# Fitting a nanobody to a Salmonella acetyltransferase

The surface this nanobody covered was a helix with exposed alanines and leucines, bordered by charged residues and a neighbouring polar strand and loop. It belonged to the L-methionine sulfoximine/L-methionine sulfone acetyltransferase of Salmonella typhimurium. Every structure and outcome here was computed, and none was confirmed by experiment.

The target sequence: MTIRFADKADCAAITEIYNHAVLHTAAIWNDRTVDTDNRLAWYEARQLLGYPVLVSEENGVVTGYASFGDWRSFDGFRYTVEHSVYVHPAHQGKGLGRKLLSRLIDEARRCGKHVMVAGIESQNAASIRLHHSLGFTVTAQMPQVGVKFGRWLDLTFMQLQLDEHAAPDAC

The starting nanobody: QLQLVESGGGLVQAGGSLRLSCTASGSAVVMGWFRQGPGKEREFVAVINVDSGSTYYVDSVKGRFTISRDNAKNTLYLQMNSLKSEDTAVYYCAAIVPANGDFDYWGKGTRVTVSS

This is the structural model for those sequences.
């Protein structure tokens, strides 16, 4: 098992993992699947913004992926990122989510980010426990802000402080 | 809610040129062009980082198409040169805002027809 930076050839596998999450889970609050060109465009956009896309790979097979991007649009949020981590359904329960997220945290630190945010559907206890185990803490709960599968979804926000800087842009 | 409006589509002979425009009602961090040809799935064409100006093009359009922007007018352009019949498509402008990092905002498209 290897964690590495993605390349554009990985976009077919990323599309498969993304579409499974769209169709079968509450991890993505969108109902429309996408094609490989959509994930290629997404991948290239991440590259142009300077944000990483990581994949986990085993025996030539992509088993998961992870990335982060800006949390909110105003410039004052420039040191805060939000992440996503997805593991192929056939490879869950092997600690891949933890390994991907751990490496992603390292990359956010290298990018000079101060806070990583996770938005987690509130009934996903396994994800919440995983994030706690990596030092994230619950910082907000927003009931009924989403919808999927004919039901209201609650959103739990968790945060990790990535450095100990007392102020931004310290000289 | 970001709104995107494309213009500049039309009929052009093979080997000709056309420039598409897309006016945005708000700010984006990445903008791009997609297209959908007759009987085909939508395909990615080009993207630009709004701040840095860095670009990416799919191989089929490299050297013929140029993506650019005018940040003061909040307008994206696609300059299309050396047009081929396979470039016939409805061209869509799309954008990423920071909050989710995905192409969630789309225009209604502008039609380009390349006659041979």
């Amino acid at each position: 098992m290897t964690i590495r930076f993605a390349d554009k050839a990985d976009c077919a596998a990323i599309t498969e993992i993304y579409n499974h999450a769209v169709l079968h889970t509450a991890a993505i609050w969108n109902d429309r699947t996408v094609d490989t060109d959509n994930r290629l465009a997404w991948y290239e956009a991440r590259q142009l913004l300077g944000y990483p896309v990581l994949v986990s790979e085993e025996n030539g097979v992509v088993t998961g992926y992870a990335s982060f991007g800006d949390w909110r649009s105003f410039d004052g949020f420039r040191y805060t990122v939000e992440h996503s981590v997805y593991v192929h359904p056939a490879h869950q329960g092997k600690g891949l989510g933890r390994k991907l997220l751990s490496r992603l945290i390292d990359e956010a630190r290298r990018c000079g980010k101060h806070v990583m945010v996770a938005g987690i559907e509130s009934q996903n206890a396994a994800s919440i426990r995983l994030h706690h185990s990596l030092g994230f803490t619950v910082t907000a709960q927003m009931p009924q802000v989403g919808v999927k599968f004919g039901r209201w979804l609650d959103l739990t926000f968790m945060q990790l402080q990535l450095d100990e800087h007392a102020a931004p842009d310290a000289c | 809610q970001l709104q995107l409006v494309e213009s500049g589509g039309g009929l052009v002979q093979a080997g000709g040129s056309l420039r598409l425009s897309c006016t945005a009602s708000g700010s984006a961090v990445v903008m791009g062009w997609f297209r959908q040809g007759p009987g085909k799935e939508r395909e990615f064409v080009a993207v630009i980082n709004v701040d840095s100006g860095s670009t990416y093009y799919v191989d089929s359009v490299k050297g013929r198409f140029t993506i650019s922007r005018d940040n003061a007018k909040n307008t994206l352009y696609l300059q299309m040169n050396s047009l081929k019949s396979e470039d016939t498509a409805v061209y869509y402008c799309a954008a990423i805002v920071p909050a989710n990092g995905d192409f969630d905002y789309w225009g209604k498209g502008t039609r380009v027809t390349v006659s041979s």

Numbering runs sequentially along each chain, not by an antibody scheme, and all mutations were in the binder.

At the start, binder V29, V30 and V47 covered the patch formed by target A45, L48 and L49. Binder F34, F44 and F103 gathered around target A41, and binder D102 formed a salt bridge with target R39.

## 1. N49L and P98K

With N49L and P98K, computed binding went down sharply. Binder N49 had hydrogen-bonded to the backbone of target L48, and binder P98 had rested against target D70, R72 and S73. The mutant could not be placed reliably, so neither mutation could be singled out. The start remained the running best.

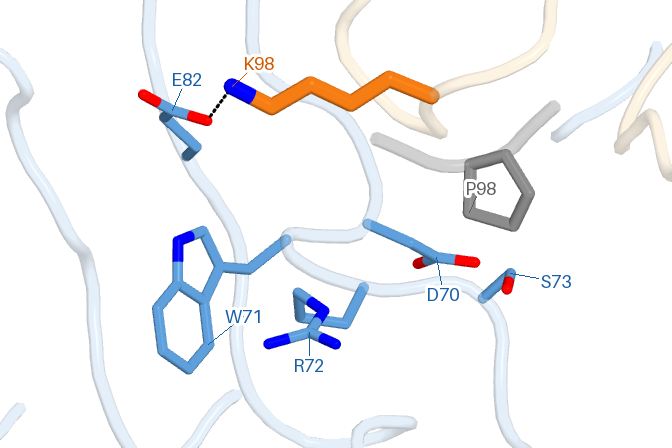
P98K beside target D70, W71, R72, S73 and E82, with the old side chain gray, the new one orange and target residues blue. Here and below, any dashes link polar atoms that lie close in one sampled model; the discussion ignores those that don't recur across predictions.

## 2. N49A and A99S

N49A with A99S slightly outperformed the start in silico and became the running best. The alanine traded a hydrogen bond for nonpolar contact with target L48, while binder V29 left target L49. The serine, like its predecessor, only grazed target D70, W71 and E82. These contacts did not clearly explain the gain.

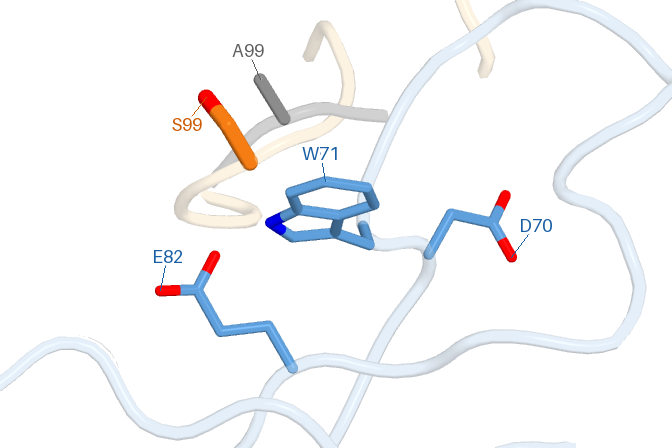
A99S near target D70, W71 and E82.

## 3. A49N and S52T

A49N plus S52T was predicted to be harmless, but offered no gain and was not kept. The asparagine recovered its hydrogen bond to the backbone of target L48, while binder position 52 lost its faint contact with that leucine. Alanine and asparagine both seemed acceptable at binder position 49.

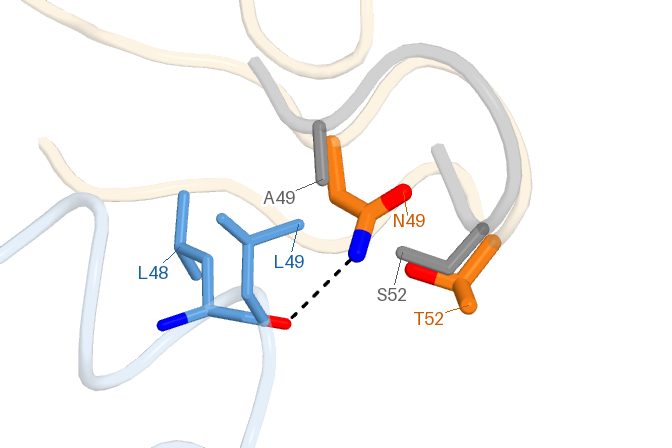
A49N and S52T with target L48 and L49.

## 4. V30L and S99V

V30L and S99V together were predicted to impair binding severely. Binder V30 had fitted against target A45 and L49, and the new design had no trustworthy placement. Leucine may have been too long for that spot, or valine unsuited to the polar surface near target D70.

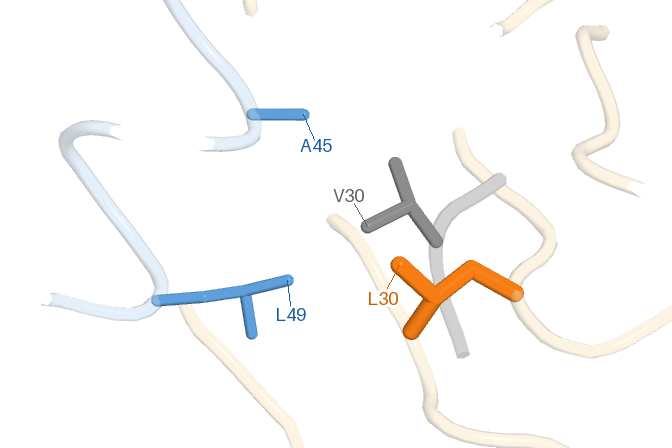
V30L beside target A45 and L49.

## 5. V47Y and D102W

The design carrying V47Y and D102W greatly underperformed the running best in silico. Binder V47 had touched target L48, and binder D102 had paired with target R39. No dependable complex emerged. Added bulk and the loss of the salt bridge were both plausible causes.

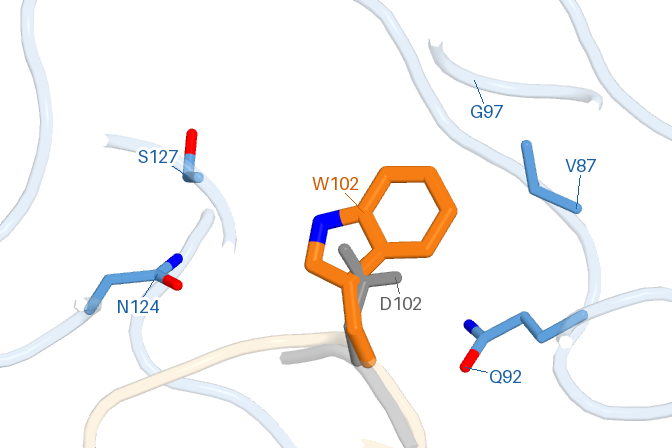
D102W, with the old binder laid onto the new pose, near target V87, Q92, G97, N124 and S127.

## 6. T55S and I96M

T55S and I96M were predicted to improve binding, and both were carried forward. Binder I96 had hardly reached target A45, whereas methionine settled against it, and binder F103 gained contact there too. Binder position 55 still only brushed target L48. A flexible nonpolar chain probably covered the small alanine better, although methionine was not tested alone.

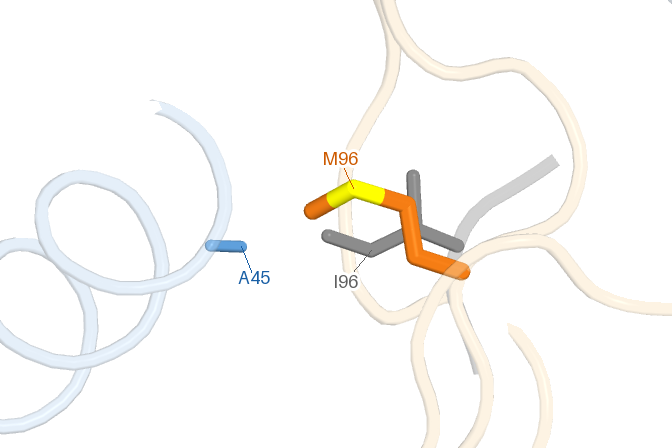
I96M next to target A45.

## 7. S54E and M96Y

After S54E and M96Y, computed binding stayed about level. The glutamate lay more fully against target L48 than serine had. The tyrosine kept target A45, reached target L49 and hydrogen-bonded to target R46, as did the backbone of binder G101. These extra contacts brought no evident benefit, and the running best stood.

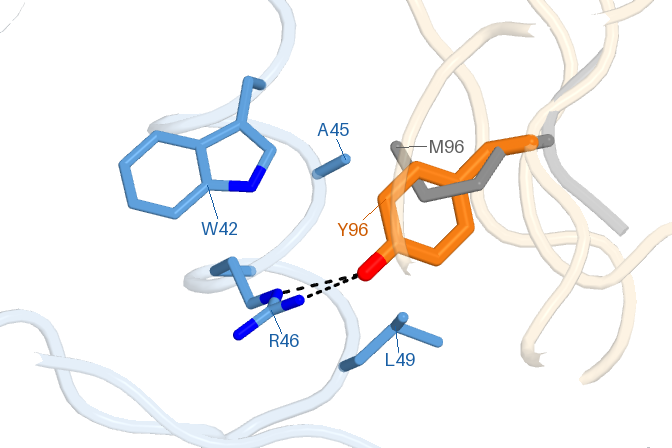
M96Y among target W42, A45, R46 and L49.

## 8. S54I and N100Q

S54I with N100Q was predicted to be harmful. In the running best, binder N100 lay against target G69 and D70 and hydrogen-bonded to target R46, E82 and the D70 backbone. Glutamine, one carbon longer, merely skimmed target R46. Losing that network probably outweighed the isoleucine's contact with target L48 and new backbone bonds from binder S99 to target D70 and W71.

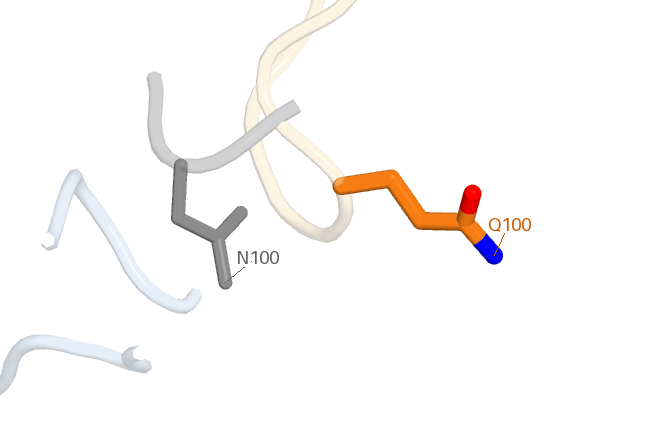
N100Q, with the old binder laid onto the new pose and no target residue close enough to draw.

## 9. S99I and G101Y

Computed binding went down with S99I and G101Y. By now, binder S99 in the running best hydrogen-bonded to target D70 through its hydroxyl and to target R46 through its backbone. Isoleucine lost those bonds, and binder F103 left target A45. The tyrosine made far more contact than glycine had, spreading over target R46, L49, G69 and D70 and hydrogen-bonding to the last, but apparently could not compensate.

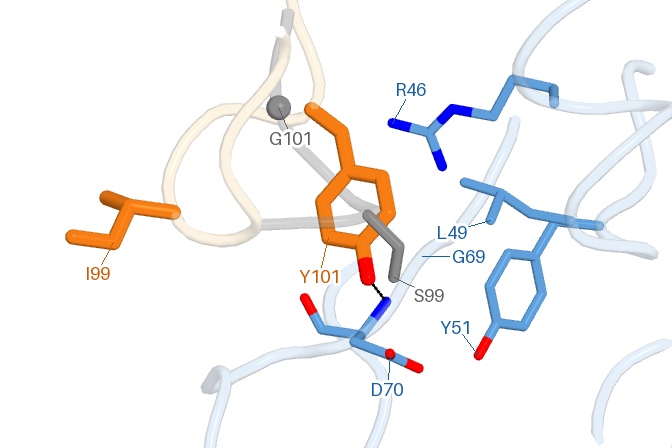
G101Y and S99I with target R46, L49, Y51, G69 and D70.

## 10. Y56R and N100Q

Y56R paired with N100Q underperformed in silico. Where binder Y56 had leaned on target E44, arginine added a salt bridge and reached target Q47 and L48. The glutamine, however, held no stable contact, and binder F44 stopped resting on target D37. As in design 8, the lost asparagine network was a likely cause, leaving the arginine's own effect unknown.

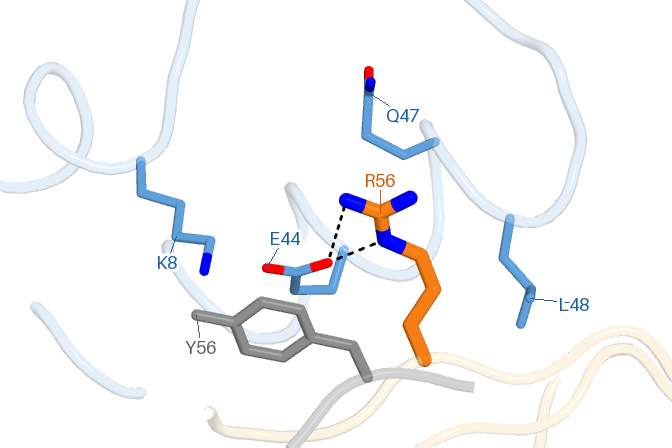
Y56R near target K8, E44, Q47 and L48.

## 11. A49E and S52G

A49E and S52G were predicted to impair binding. Glutamate pressed against target L48 and L49, which alanine had only brushed, while glycine gave up the serine's slight contact with target L48. Setting a charge against leucines may have been costly, or glycine may have loosened the binder's loop.

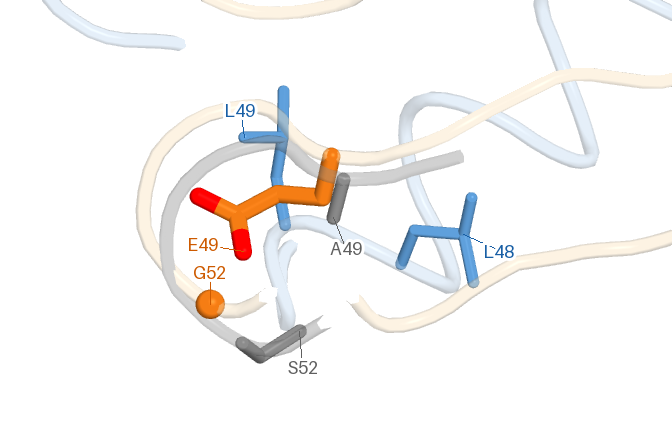
A49E and S52G beside target L48 and L49.

## 12. S52T and P98N

With S52T and P98N, computed binding went up, giving a new running best. The threonine made no lasting contact. The asparagine lightly touched target D70 through S73, where proline had grazed only the serine, and binder N100 gained a hydrogen bond to the backbone of target G69. The binder's loop may have seated better, though neither mutation was isolated.

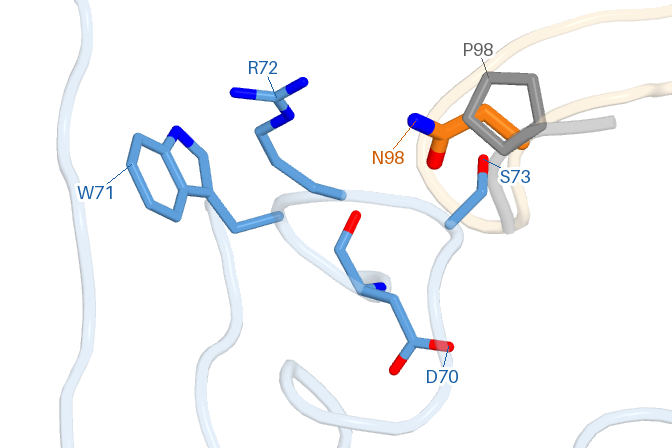
P98N alongside target D70, W71, R72 and S73.

## 13. N98S and S99A

The combination of N98S and S99A was predicted to be harmful. Binder position 98 retained only a faint contact with target D70. The alanine kept its backbone bond to target R46 and lay against target Y51 and D70, but had no hydroxyl to offer that aspartate. Binder N100 also lost its bond to target R46. The thinner polar network probably explained the decline.

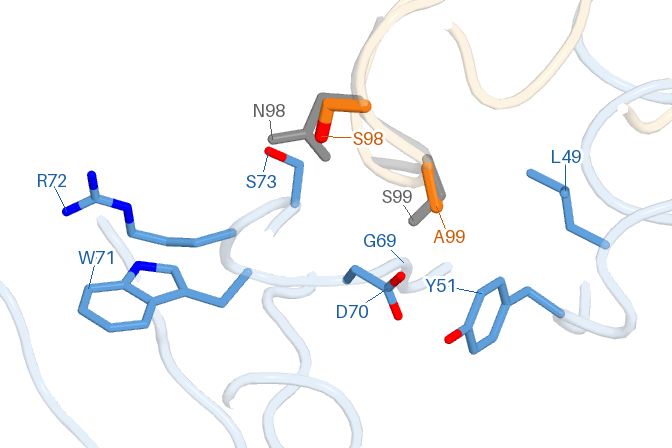
S99A and N98S with target L49, Y51 and G69 through S73.

## 14. V30T and N98Q

V30T with N98Q roughly matched the running best in silico and was not kept. Threonine, shaped like valine, held target A45 but lost target L49, and binder V47 left target L48. The glutamine grazed only target S73, while binder N100 shifted a hydrogen bond from target G69 to D70. The interface seemed to absorb these modest changes.

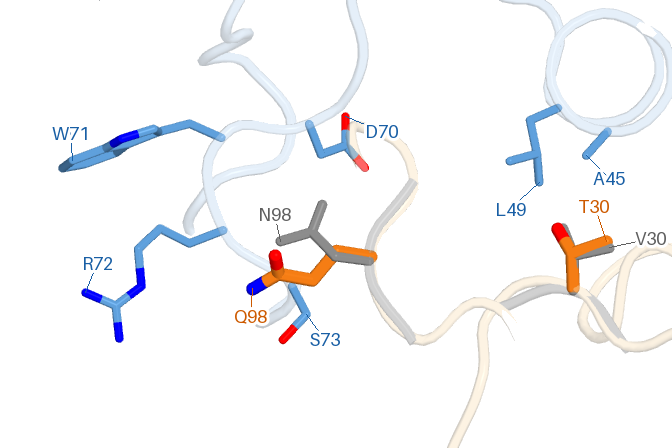
V30T and N98Q with target A45, L49 and D70 through S73.

## 15. V47M and N100Y

V47M and N100Y left computed binding essentially unchanged, and neither was retained. Methionine extended from target L48 to A41, E44 and A45, while binder F44 lost packing against target D37 and L40. Tyrosine gave up the asparagine's side-chain hydrogen bonds but, unlike glutamine, stayed against target G69 and E82 and kept the backbone bond to target R46. Gains and losses may have cancelled.

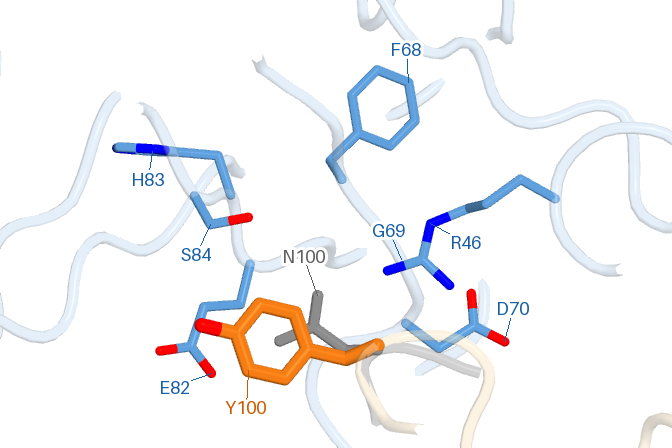
N100Y among target R46, F68, G69, D70, E82, H83 and S84.

## 16. D102N and F103I

D102N with F103I was predicted to be harmless, without displacing the running best. The salt bridge to target R39 gave way to hydrogen bonds with target R39 and Y18. Isoleucine kept target A41, lost target A45 and added a backbone bond to target N38. A neutral polar partner thus seemed sufficient for the target's arginine.

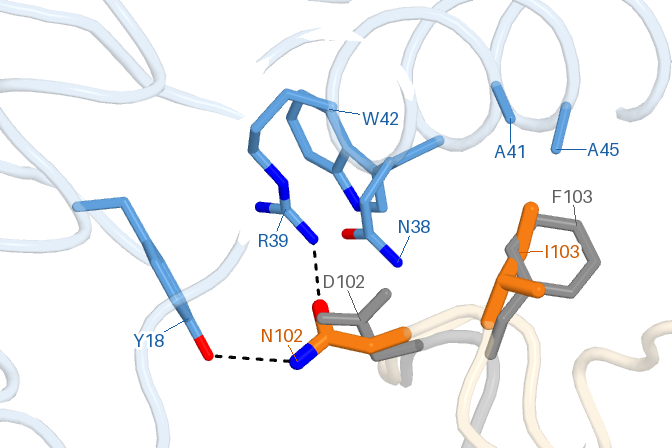
F103I and D102N with target Y18, N38, R39, A41, W42 and A45.

## 17. V30K and S99Y

Computed binding went down steeply with V30K and S99Y. Lysine replaced the valine that had covered target A45 and L49, and tyrosine replaced the serine bonded to target D70. With no credible placement for this design, misplaced charge and excess bulk remained only possible explanations.

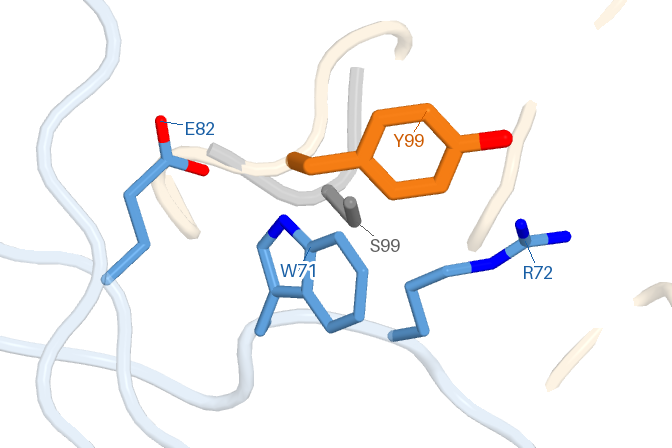
S99Y, with the old binder laid onto the new pose, near target W71, R72 and E82.

## What the predictions favored

Design 12 was the overall best and far outperformed the start in silico. It carried N49A, S52T, T55S, I96M, P98N and A99S.

Its sequence: QLQLVESGGGLVQAGGSLRLSCTASGSAVVMGWFRQGPGKEREFVAVIAVDTGSSYYVDSVKGRFTISRDNAKNTLYLQMNSLKSEDTAVYYCAAMVNSNGDFDYWGKGTRVTVSS

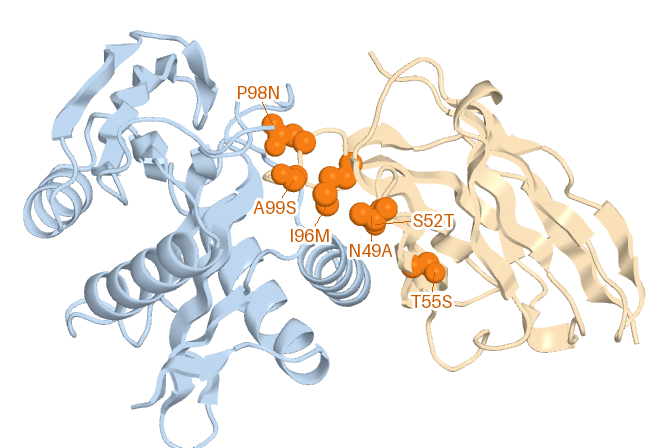
The whole final complex, with the target pale blue, the binder pale orange and side chains that differ from the start as orange spheres.

Along the target helix, the predictions favored nonpolar cover. Binder F34, F44 and F103 surrounded target A41, while binder V30, V47 and M96 covered target A45, L48 and L49. At the edges, binder Y56 rested on target E44, and either aspartate or asparagine at binder position 102 met target R39.

At the polar patch, they favored a small hydroxyl side chain at binder position 99, bonded to target D70. Binder position 100 did best with a residue that stayed against target G69 and E82, as asparagine and tyrosine did, with its backbone bonded to target R46.

They disfavored designs with glutamine at binder position 100, larger hydrophobic residues at 99, longer side chains at 30, leucine or glutamate at 49, or large aromatics at both 47 and 102. Each warning came from paired mutations, so blame on any single one remained an inference. Extra contacts alone did not reliably raise predicted binding, least of all when the hydrogen bonds around target D70 were disturbed.